Designing a nanobody against a PadR-type transcription regulator

A helical surface that mixes small, greasy, polar and charged side chains poses a problem of matching: a binder has to cover the nonpolar parts without leaving the polar groups beside them short of partners. The surface here belongs to a PadR N-terminal domain-containing transcription regulator from Actinomycetes, and the binder is a 113-residue nanobody (VHH). Every structure and binding outcome below is computed, and none is measured.

Target sequence: MPRRKVGNPLALAVLSCLCQRPMHPYEMSLTMREQHHDSAVKLNFGSLYAVVEALAKAGFIVPIGESRQGGRPQRTVYGITDAGRAELHDWLRELLSQPAKEYPLLSAGLTFMTALPPAEVLAHLQLRIGHLEEAVEQARAQLRTFRGQPGTAAVAEVFLVEDEYQLAIQEAELTFVRRLADRIADGSLPGVAEWAAFHTR

Starting nanobody: DVQLQASGGGSVQAGGSLRLSCVASQNISDFLTMGWYRQVPGSQRERVALIASDVTDYAGSVEGRFTISRDNAKNSIYLQMNNLKPEDSAVYYCRAFGTTSYWGQGTQVTVSS

Structure prediction before any mutation:
């Protein structure tokens, strides 16, 4: 069984919105886009109403007002309950304290890379460096834009922590891939000669 | 100690073509990956095309219009640019990937509408 009654990460975003004020689902989606929640959580807005319904069934949110237009229920305003606030806080404590195993696709590529000859692996790693340099510079430029806003130094930094985290991850990957490429290219990676010989037939 | 000299820029009307050349002072067979980047004043250098061995990689904005090629005998890489658009106007730089990156001097491409 799932540990949480509503485990879809979109539920985290809904609870967070409703901590700010009561909203109907359309307002939730606008708030999530305005506050860039999709940079941290993969938002599937096609399931928003299903998640809202599940959260209401679980007792984490409740309807507190309704506006009907021709029998359309899309104007239901929801508020967060004490149980919903407790669930949000417990979920955040878990996310911040408990590392979860993640499976980046690059890890799979590196695990199985010797199925290709070293020269071919090197070529693709250098192509990847080109992409990563672009992504890192885009992330740096975006942070400079956010920090160039007037009167926001302390408040701006707390709202930029997730962006800083993503940049740090991208920079670390770039550094690692550059070093790996160099070690393949100059032969200093132990085992590269045996790896190459395996592919010469 | 590697020198890269880019050339072939110029002015052209939209829809036109240009061919950029980058000549290396050393044997380019020592570099597995080389490529072209471009920069508009006030913006970051952006990747245009890379060639790694026989594998090519293009920015989405130029795919289908630009072709990178490599001639080890002439110590050169080329960028054939077809169906040029005003947004292709920039200074174009060549790059060789090594233990450090080697960059050429830029060559200006200007596309008028």
């Amino acid at each position: 069984m799932p540990r949480r009654k509503v485990g879809n990460p979109l539920a985290l975003a809904v609870l967070s919105c409703l901590c700010q004020r009561p909203m109907h689902p359309y307002e939730m989606s606008l708030t999530m886009r305005e506050q860039h929640h999709d940079s941290a959580v993969k938002l599937n807005f096609g399931s928003l109403y299903a998640v809202v319904e599940a959260l209401a069934k679980a007792g984490f949110i409740v309807p507190i007002g309704e506006s009907r237009q021709g029998g359309r229920p899309q104007r239901t305003v929801y508020g967060i309950t004490d149980a919903g606030r407790a669930e949000l806080h417990d979920w955040l404590r878990e996310l911040l304290s408990q590392p979860a195993k993640e499976y980046p696709l690059l890890s799979a590529g590196l695990t199985f890379m010797t199925a290709l000859p070293p020269a071919e692996v090197l070529a693709h790693l250098q192509l990847r460096i080109g992409h990563l340099e672009e992504a890192v510079e885009q992330a740096r430029a975006q942070l400079r834009t956010f920090r160039g806003q007037p009167g926001t130094a302390a408040v701006a930094e707390v709202f930029l922590v997730e962006d800083e985290y993503q940049l740090a991850i991208q920079e670390a990957e770039l550094t690692f891939v550059r070093r790996l490429a160099d070690r393949i290219a100059d032969g200093s990676l132990p085992g590269v000669a045996e790896w190459a010989a395996f592919h010469t037939r | 100690d590697v020198q890269l000299q880019a050339s072939g820029g110029g002015s052209v009307q939209a829809g036109g073509s240009l061919r950029l050349s980058c000549v290396a002072s050393q044997n380019i067979s020592d570099f597995l990956t080389m490529g072209w980047y471009r920069q508009v004043p006030g913006s970051q250098r952006e990747r245009v095309a890379l060639i790694a061995s026989d594998v090519t990689d293009y920015a989405g904005s130029v795919e289908g219009r630009f072709t990178i090629s490599r001639d080890n005998a002439k110590n050169s890489i080329y960028l054939q640019m077809n169906n040029l658009k005003p947004e292709d106007s920039a200074v174009y730089y060549c790059r060789a990937f090594g233990t450090t990156s080697y960059w050429g001097q830029g060559t200006q491409v200007t596309v008028s509408s």

Numbering runs sequentially along each chain and follows no antibody scheme. All changes are in the binder, and any residue numbered above 113 is the target's. Each mutant is made from, and compared with, the parent sequence, meaning the best design so far. The first parent is the starting nanobody, which has no reliable predicted pose.

Mutant 1. Thr33→Tyr/Leu50→Met puts an aromatic ring in CDR1 and a flexible side chain in CDR2, where neither old residue has contacts that can be assigned. The predicted interface is likely worse than the parent's. The mutant has no dependable pose either, so contacts offer no explanation, and the parent stays.

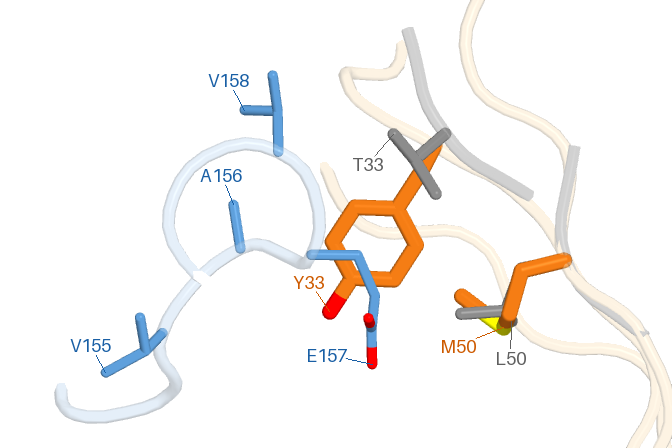
Thr33→Tyr/Leu50→Met near target Val155 to Val158, with the old binder laid onto the new pose and, as in all close-ups, old side chains gray, new ones orange and target residues blue. These views use one predicted model apiece and draw its polar contacts as dashes; a bond that most other predictions lack is treated as absent in the text.

Mutant 2. Leu50→Gly/Ala52→Tyr removes one CDR2 side chain and enlarges another, again with no known contacts to start from. Swapped into the parent sequence, the pair impairs predicted binding. The placement remains uncertain, neither change can be singled out, and both are dropped.

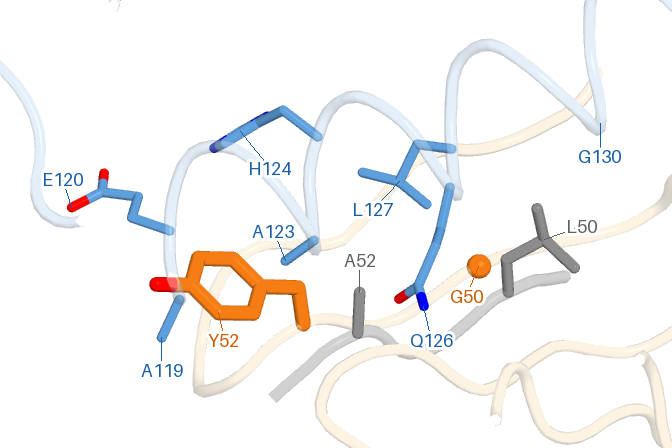
Leu50→Gly/Ala52→Tyr with target residues including Ala123, Gln126 and Leu127.

Mutant 3. Asp30→Thr/Leu50→Met takes a negative charge out of CDR1 and puts methionine in CDR2 of the still unplaced binder. Under these changes, predicted affinity moves upward. A pose emerges in which Met50 rests against target Leu127 and Gly130, while Thr30 makes no lasting contact. A pliable nonpolar chain plausibly suits that patch, but Met50 is also in mutant 1, so the credit belongs to the pair. This becomes the parent sequence.

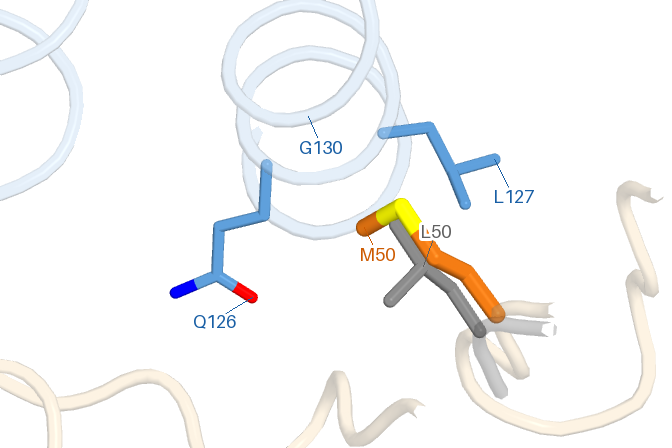
Leu50→Met beside target Gln126, Leu127 and Gly130.

Mutant 4. Asp57→Thr/Thr99→Tyr replaces a CDR2 aspartate that lies against target His131 and hydrogen-bonds to it, and a CDR3 threonine that grazes target Asp182. Predicted affinity stands far below the parent's. The binder no longer settles into a pose. Losing the carboxylate next to the histidine may be responsible, though the bulky tyrosine could also contribute. The parent is kept.

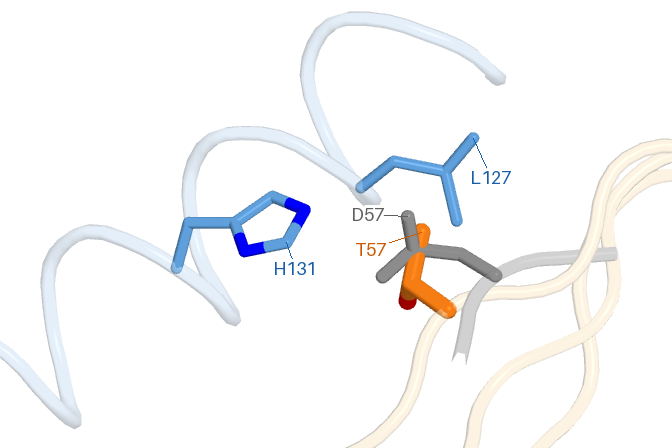
Asp57→Thr with target Leu127 and His131.

Mutant 5. Thr56→Ala trims a CDR2 residue that has no consistent contact with the target. The binder's predicted hold is looser. The pose becomes unreliable, which the contacts do not explain, and the change is set aside.

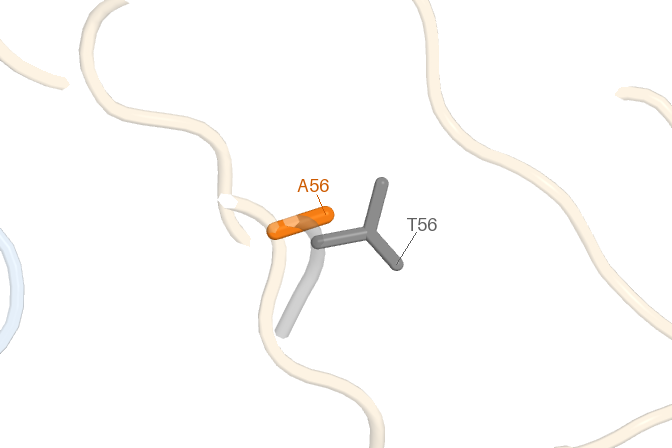
Thr56→Ala, with no target residue near enough to draw.

Mutant 6. Thr33→Gly/Phe97→Gly removes two side chains. Thr33 touches and hydrogen-bonds to target Gln126, and Phe97 in CDR3 leans on target Gln126 and Ile129. The modelled interface is likely far worse than the parent's. No trustworthy pose remains, probably because glycine replaces none of these contacts and makes both loops more flexible. The parent stands.

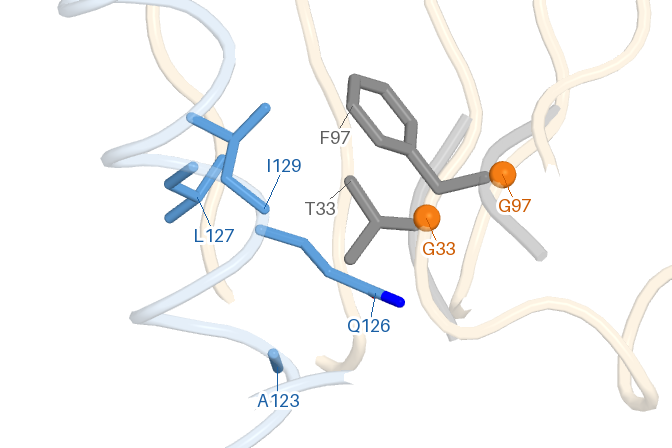
Thr33→Gly/Phe97→Gly laid onto the parent's pose, near target Ala123, Gln126, Leu127 and Ile129.

Mutant 7. Phe97→Arg exchanges the ring lying on target Gln126 and Ile129 for a long, positive side chain. In this parent, the change greatly impairs predicted binding. The pose is lost, which suggests that arginine cannot stand in for the ring's packing with the binder seated this way. The mutant is discarded.

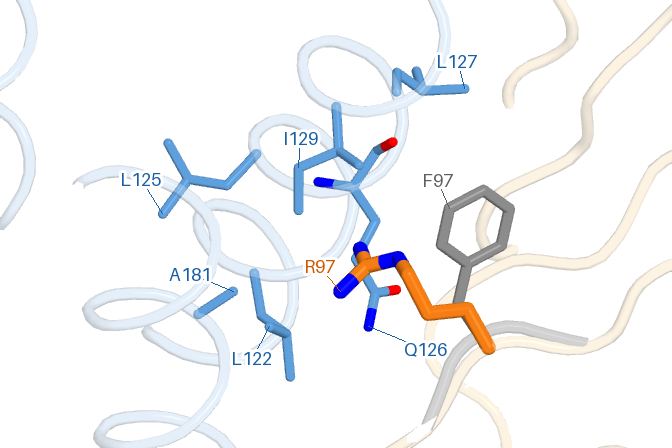
Phe97→Arg laid onto the parent's pose, near target residues including Gln126, Ile129 and Ala181.

Mutant 8. Thr33→Tyr/Thr56→Ala/Phe97→Arg alters all three CDRs. In the parent, Thr33 hydrogen-bonds to target Gln126, Thr56 has no regular partner, and Phe97 covers target Gln126 and Ile129. Predicted affinity moves upward. The binder shifts, so that Tyr33 lies over target Gly130 and hydrogen-bonds to Glu133. Arg97 packs against the same glutamate and forms a salt bridge with it, despite the like charge of target Arg178 nearby, and Ala56 brushes target Leu127. Binder Tyr37 and Arg47 pick up target Glu134, while binder Leu32 leaves Ala119 and Leu122, and binder Gln44 leaves Glu137.

Each of these changes appears earlier in a losing mutant, two of them alone. The likely lesson is that they work together in a new pose, where Glu133 gains two partners. All three enter the parent sequence.

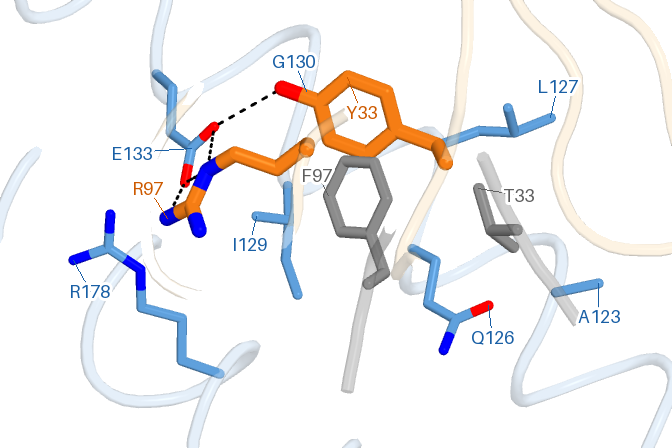
Thr33→Tyr and Phe97→Arg with target residues including Gly130, Glu133 and Arg178.

Mutant 9. Leu32→Arg replaces a CDR1 leucine that now only skims target Gln126. Predicted affinity stands above the parent's. Arg32 packs along target Gln126, Ile129 and Arg178, hydrogen-bonds to Gln126 and forms a salt bridge with Asp182. Its length and charged tip apparently reach partners that leucine cannot, outweighing the loss of binder Tyr37's contacts with Glu134 and binder Arg47's with His131. The change is carried forward.

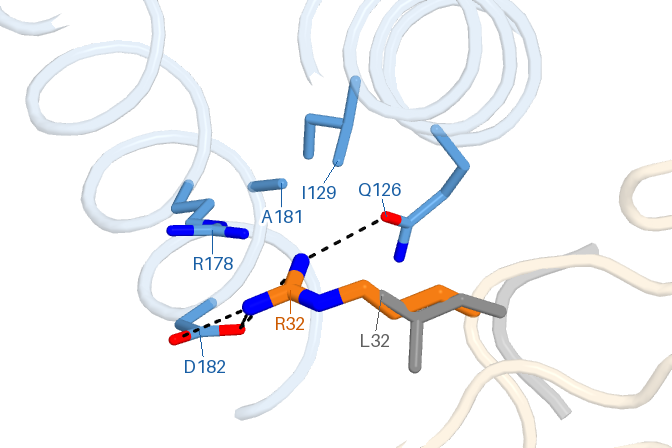
Leu32→Arg among target Gln126, Ile129, Arg178, Ala181 and Asp182.

Mutant 10. Ser29→Glu/Gly98→Asp adds negative charges to CDR1 and CDR3, at positions with no steady hold on the target. The predicted grip is neither clearly tighter nor looser. Neither acid finds a partner, presumably because both remain in solvent, and the parent is retained.

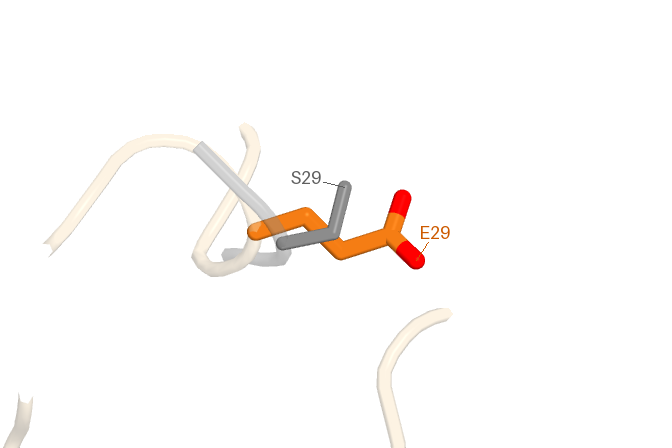
Ser29→Glu, with no target residue within drawing distance.

Mutant 11. Arg32→Ser/Asp57→Asn alters the arginine that spans target Gln126, Ile129, Arg178 and Asp182, and the aspartate that touches target Leu127 and hydrogen-bonds to His131. The predicted interface is likely far worse than the parent's. Ser32 scarcely reaches Gln126, and Asn57 keeps the His131 bond but leaves Leu127. Binder Tyr37 and Arg47 regain contacts with Glu134 and His131, respectively. The loss of Arg32's contacts is the likelier cause, given mutant 9, though Asn57 may share the blame. Neither change is kept.

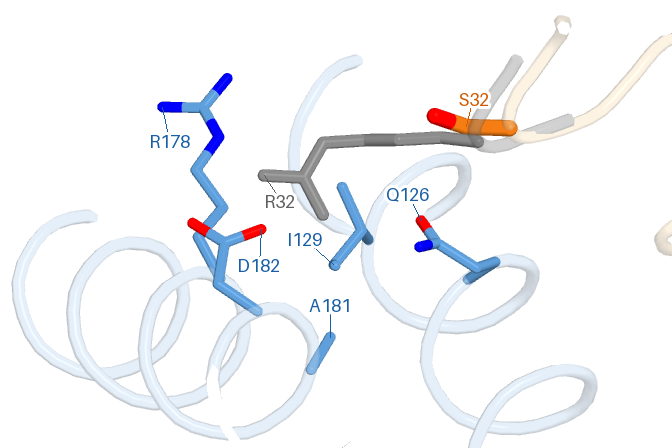
Arg32→Ser with target Gln126, Ile129, Arg178, Ala181 and Asp182.

Mutant 12. Thr100→Glu places an acid at a CDR3 position with no persistent target contact. Swapped into the parent sequence, it leaves predicted binding about the same. Glu100 also stays clear of the target, and some added packing of binder Arg97 on Glu133 brings no evident benefit. The parent is unchanged.

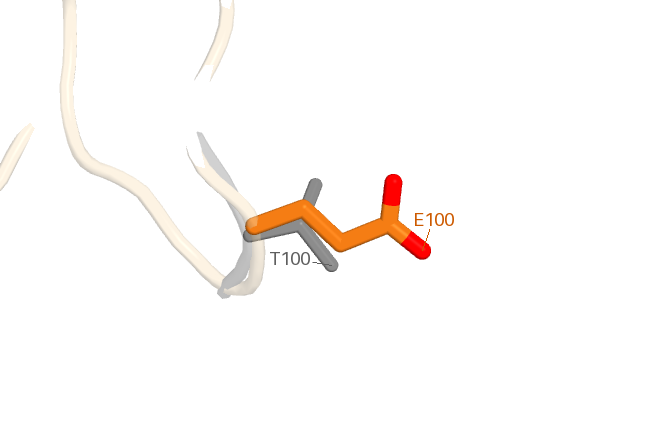
Thr100→Glu, with no target residue close enough to show.

Mutant 13. Gly98→Asp, this time alone, adds a side chain where the glycine makes no regular contact. Predicted affinity hardly moves. Asp98 does not engage the target, which agrees with mutant 10 and suggests that this position tolerates an acid without profiting from it. Gly98 stays.

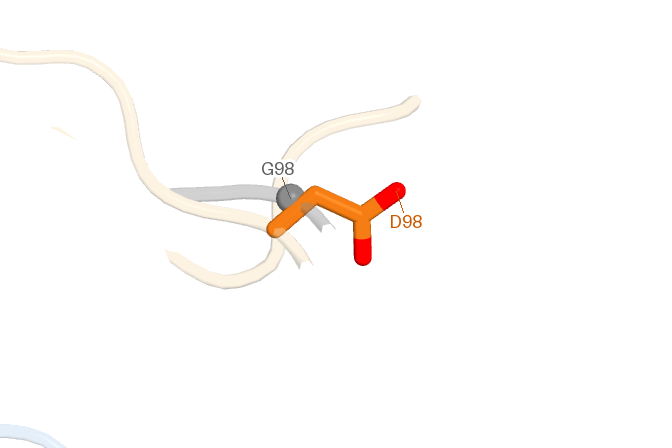
Gly98→Asp, with no target residue in range of the drawing.

Mutant 14. Ser53→Gly/Ala56→Ile/Arg97→Tyr changes two CDR2 residues in light contact with target Ala123 and Leu127, respectively, and the arginine paired with target Glu133. Predicted affinity stands far below the parent's. No reliable pose is found. Tyrosine cannot form the salt bridge, which is one plausible cause, but a looser or more crowded CDR2 is another. All three changes are dropped.

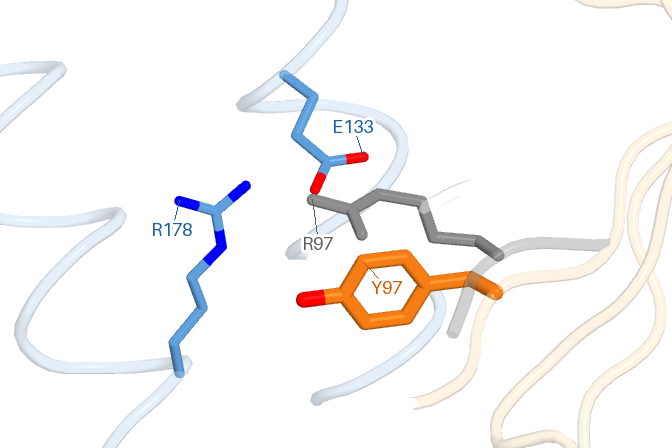
Arg97→Tyr beside target Glu133 and Arg178.

Mutant 15. Arg32→Leu/Arg97→Lys replaces the arginines that form salt bridges with target Asp182 and Glu133, respectively. The predicted hold is much looser. Lys97 preserves the bridge to Glu133, but Leu32 makes only glancing contact with Gln126. The return of binder Tyr37 to Glu134 and binder Arg47 to His131 does not compensate. Undoing mutant 9 probably explains at least part of the loss, and lysine's own effect is not isolated. The parent keeps both arginines.

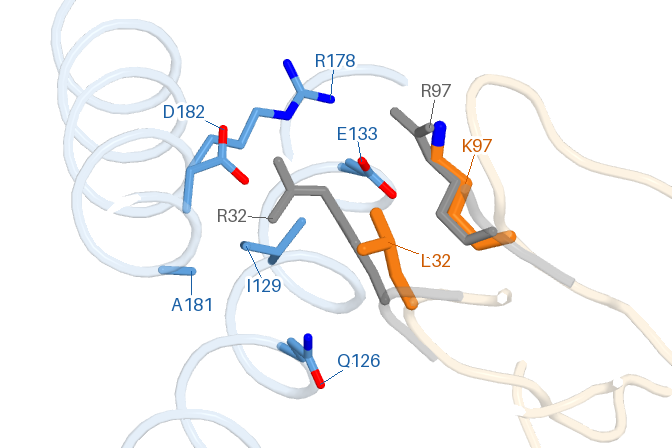
Arg32→Leu/Arg97→Lys with target residues including Gln126, Glu133, Arg178 and Asp182.

Mutant 16. Tyr33→Phe/Val55→Leu/Asp57→Gly alters three contact residues. Tyr33 covers target Gly130 and bonds to Glu133, Val55 nestles against target Ala123, His124 and Leu127, and Asp57 meets target Leu127 and His131. The modelled interface is likely far worse than the parent's. The binder has no clear placement. Two hydrogen-bonding groups are gone and leucine may crowd the valine's site, but these effects cannot be separated. The parent is retained.

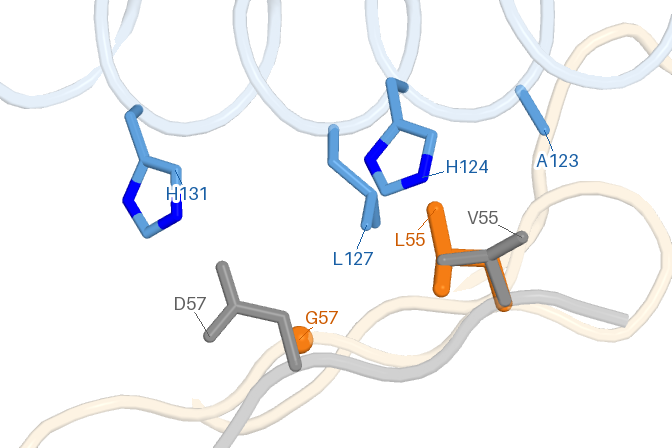
Val55→Leu and Asp57→Gly with target Ala123, His124, Leu127 and His131.

Mutant 17. Arg32→Ala/Ile51→Arg/Val55→Leu changes the arginine that reaches target Asp182, a CDR2 isoleucine at the edge of target Leu127, and the valine on target Ala123, His124 and Leu127. Together, the changes severely impair predicted binding. The pose again becomes uncertain. Alanine cannot supply Arg32's contacts, and since position 51 usually faces a nanobody's core, a charge there may disturb the fold. The mutant is set aside.

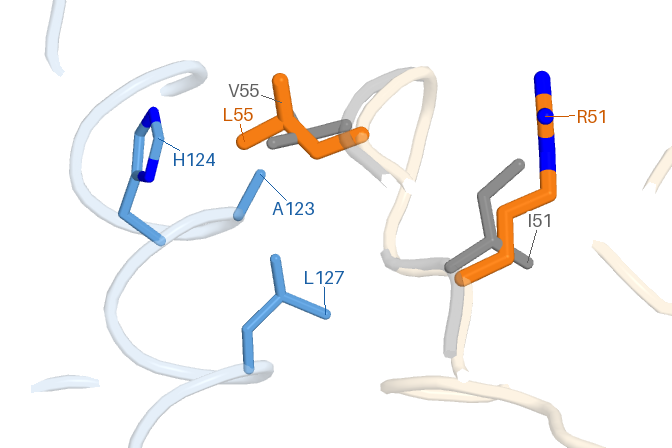
Ile51→Arg and Val55→Leu near target Ala123, His124 and Leu127.

Mutant 18. Ala52→Ser adds a hydroxyl to a CDR2 residue tucked against target Ala123, Gln126 and Leu127. Predicted affinity stays essentially where it is. Ser52 still touches Ala123 and Leu127, loses Gln126 and gains no hydrogen bond. It seems small enough to fit but offers nothing extra, so Ala52 stays.

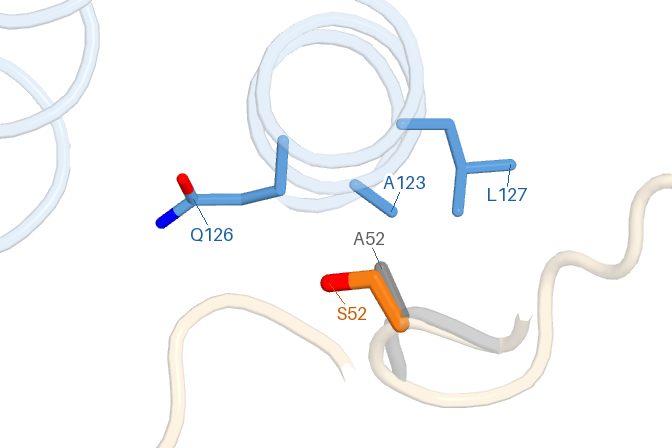
Ala52→Ser against target Ala123, Gln126 and Leu127.

The best design overall is mutant 9, which differs from the start by Asp30→Thr/Leu32→Arg/Thr33→Tyr/Leu50→Met/Thr56→Ala/Phe97→Arg. It is predicted to bind far better than the starting nanobody, with moderate confidence in the modelled interface.

Final sequence: DVQLQASGGGSVQAGGSLRLSCVASQNISTFRYMGWYRQVPGSQRERVAMIASDVADYAGSVEGRFTISRDNAKNSIYLQMNNLKPEDSAVYYCRARGTTSYWGQGTQVTVSS

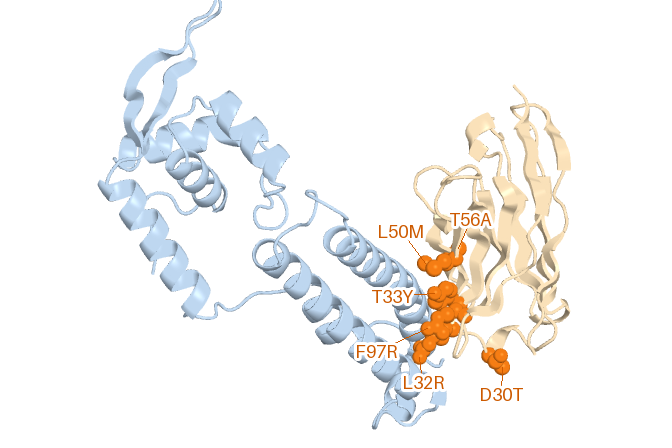
The whole final complex, with the target pale blue, the binder pale orange and side chains that differ from the start as orange spheres.

On this target, the predictions favor nonpolar packing around Leu127, flanked by partners for the polar side chains. Binder Met50, Ala52 and Val55 cover the patch formed by target Ala123, His124, Leu127 and His131, with alanine or serine both fitting at position 52. Binder Asp57 adds a hydrogen bond to His131.

The target's acids are met by long, hydrogen-bonding side chains. The clearest single gain is binder Arg32, which reaches past Gln126 and Ile129 to Asp182. Target Glu133 is shared by binder Arg97 and Tyr33, whose ring lies over Gly130, and target Glu134 pairs with framework Arg47.

The predictions argue against shortening position 32 and, less firmly because those changes come in groups, against removing the polar groups at 33, 57 and 97 or enlarging Val55. Acids at binder positions 29, 98 and 100 add no predicted affinity. These preferences depend on the pose: Arg97 is favored with Tyr33 and Ala56, but not when introduced alone.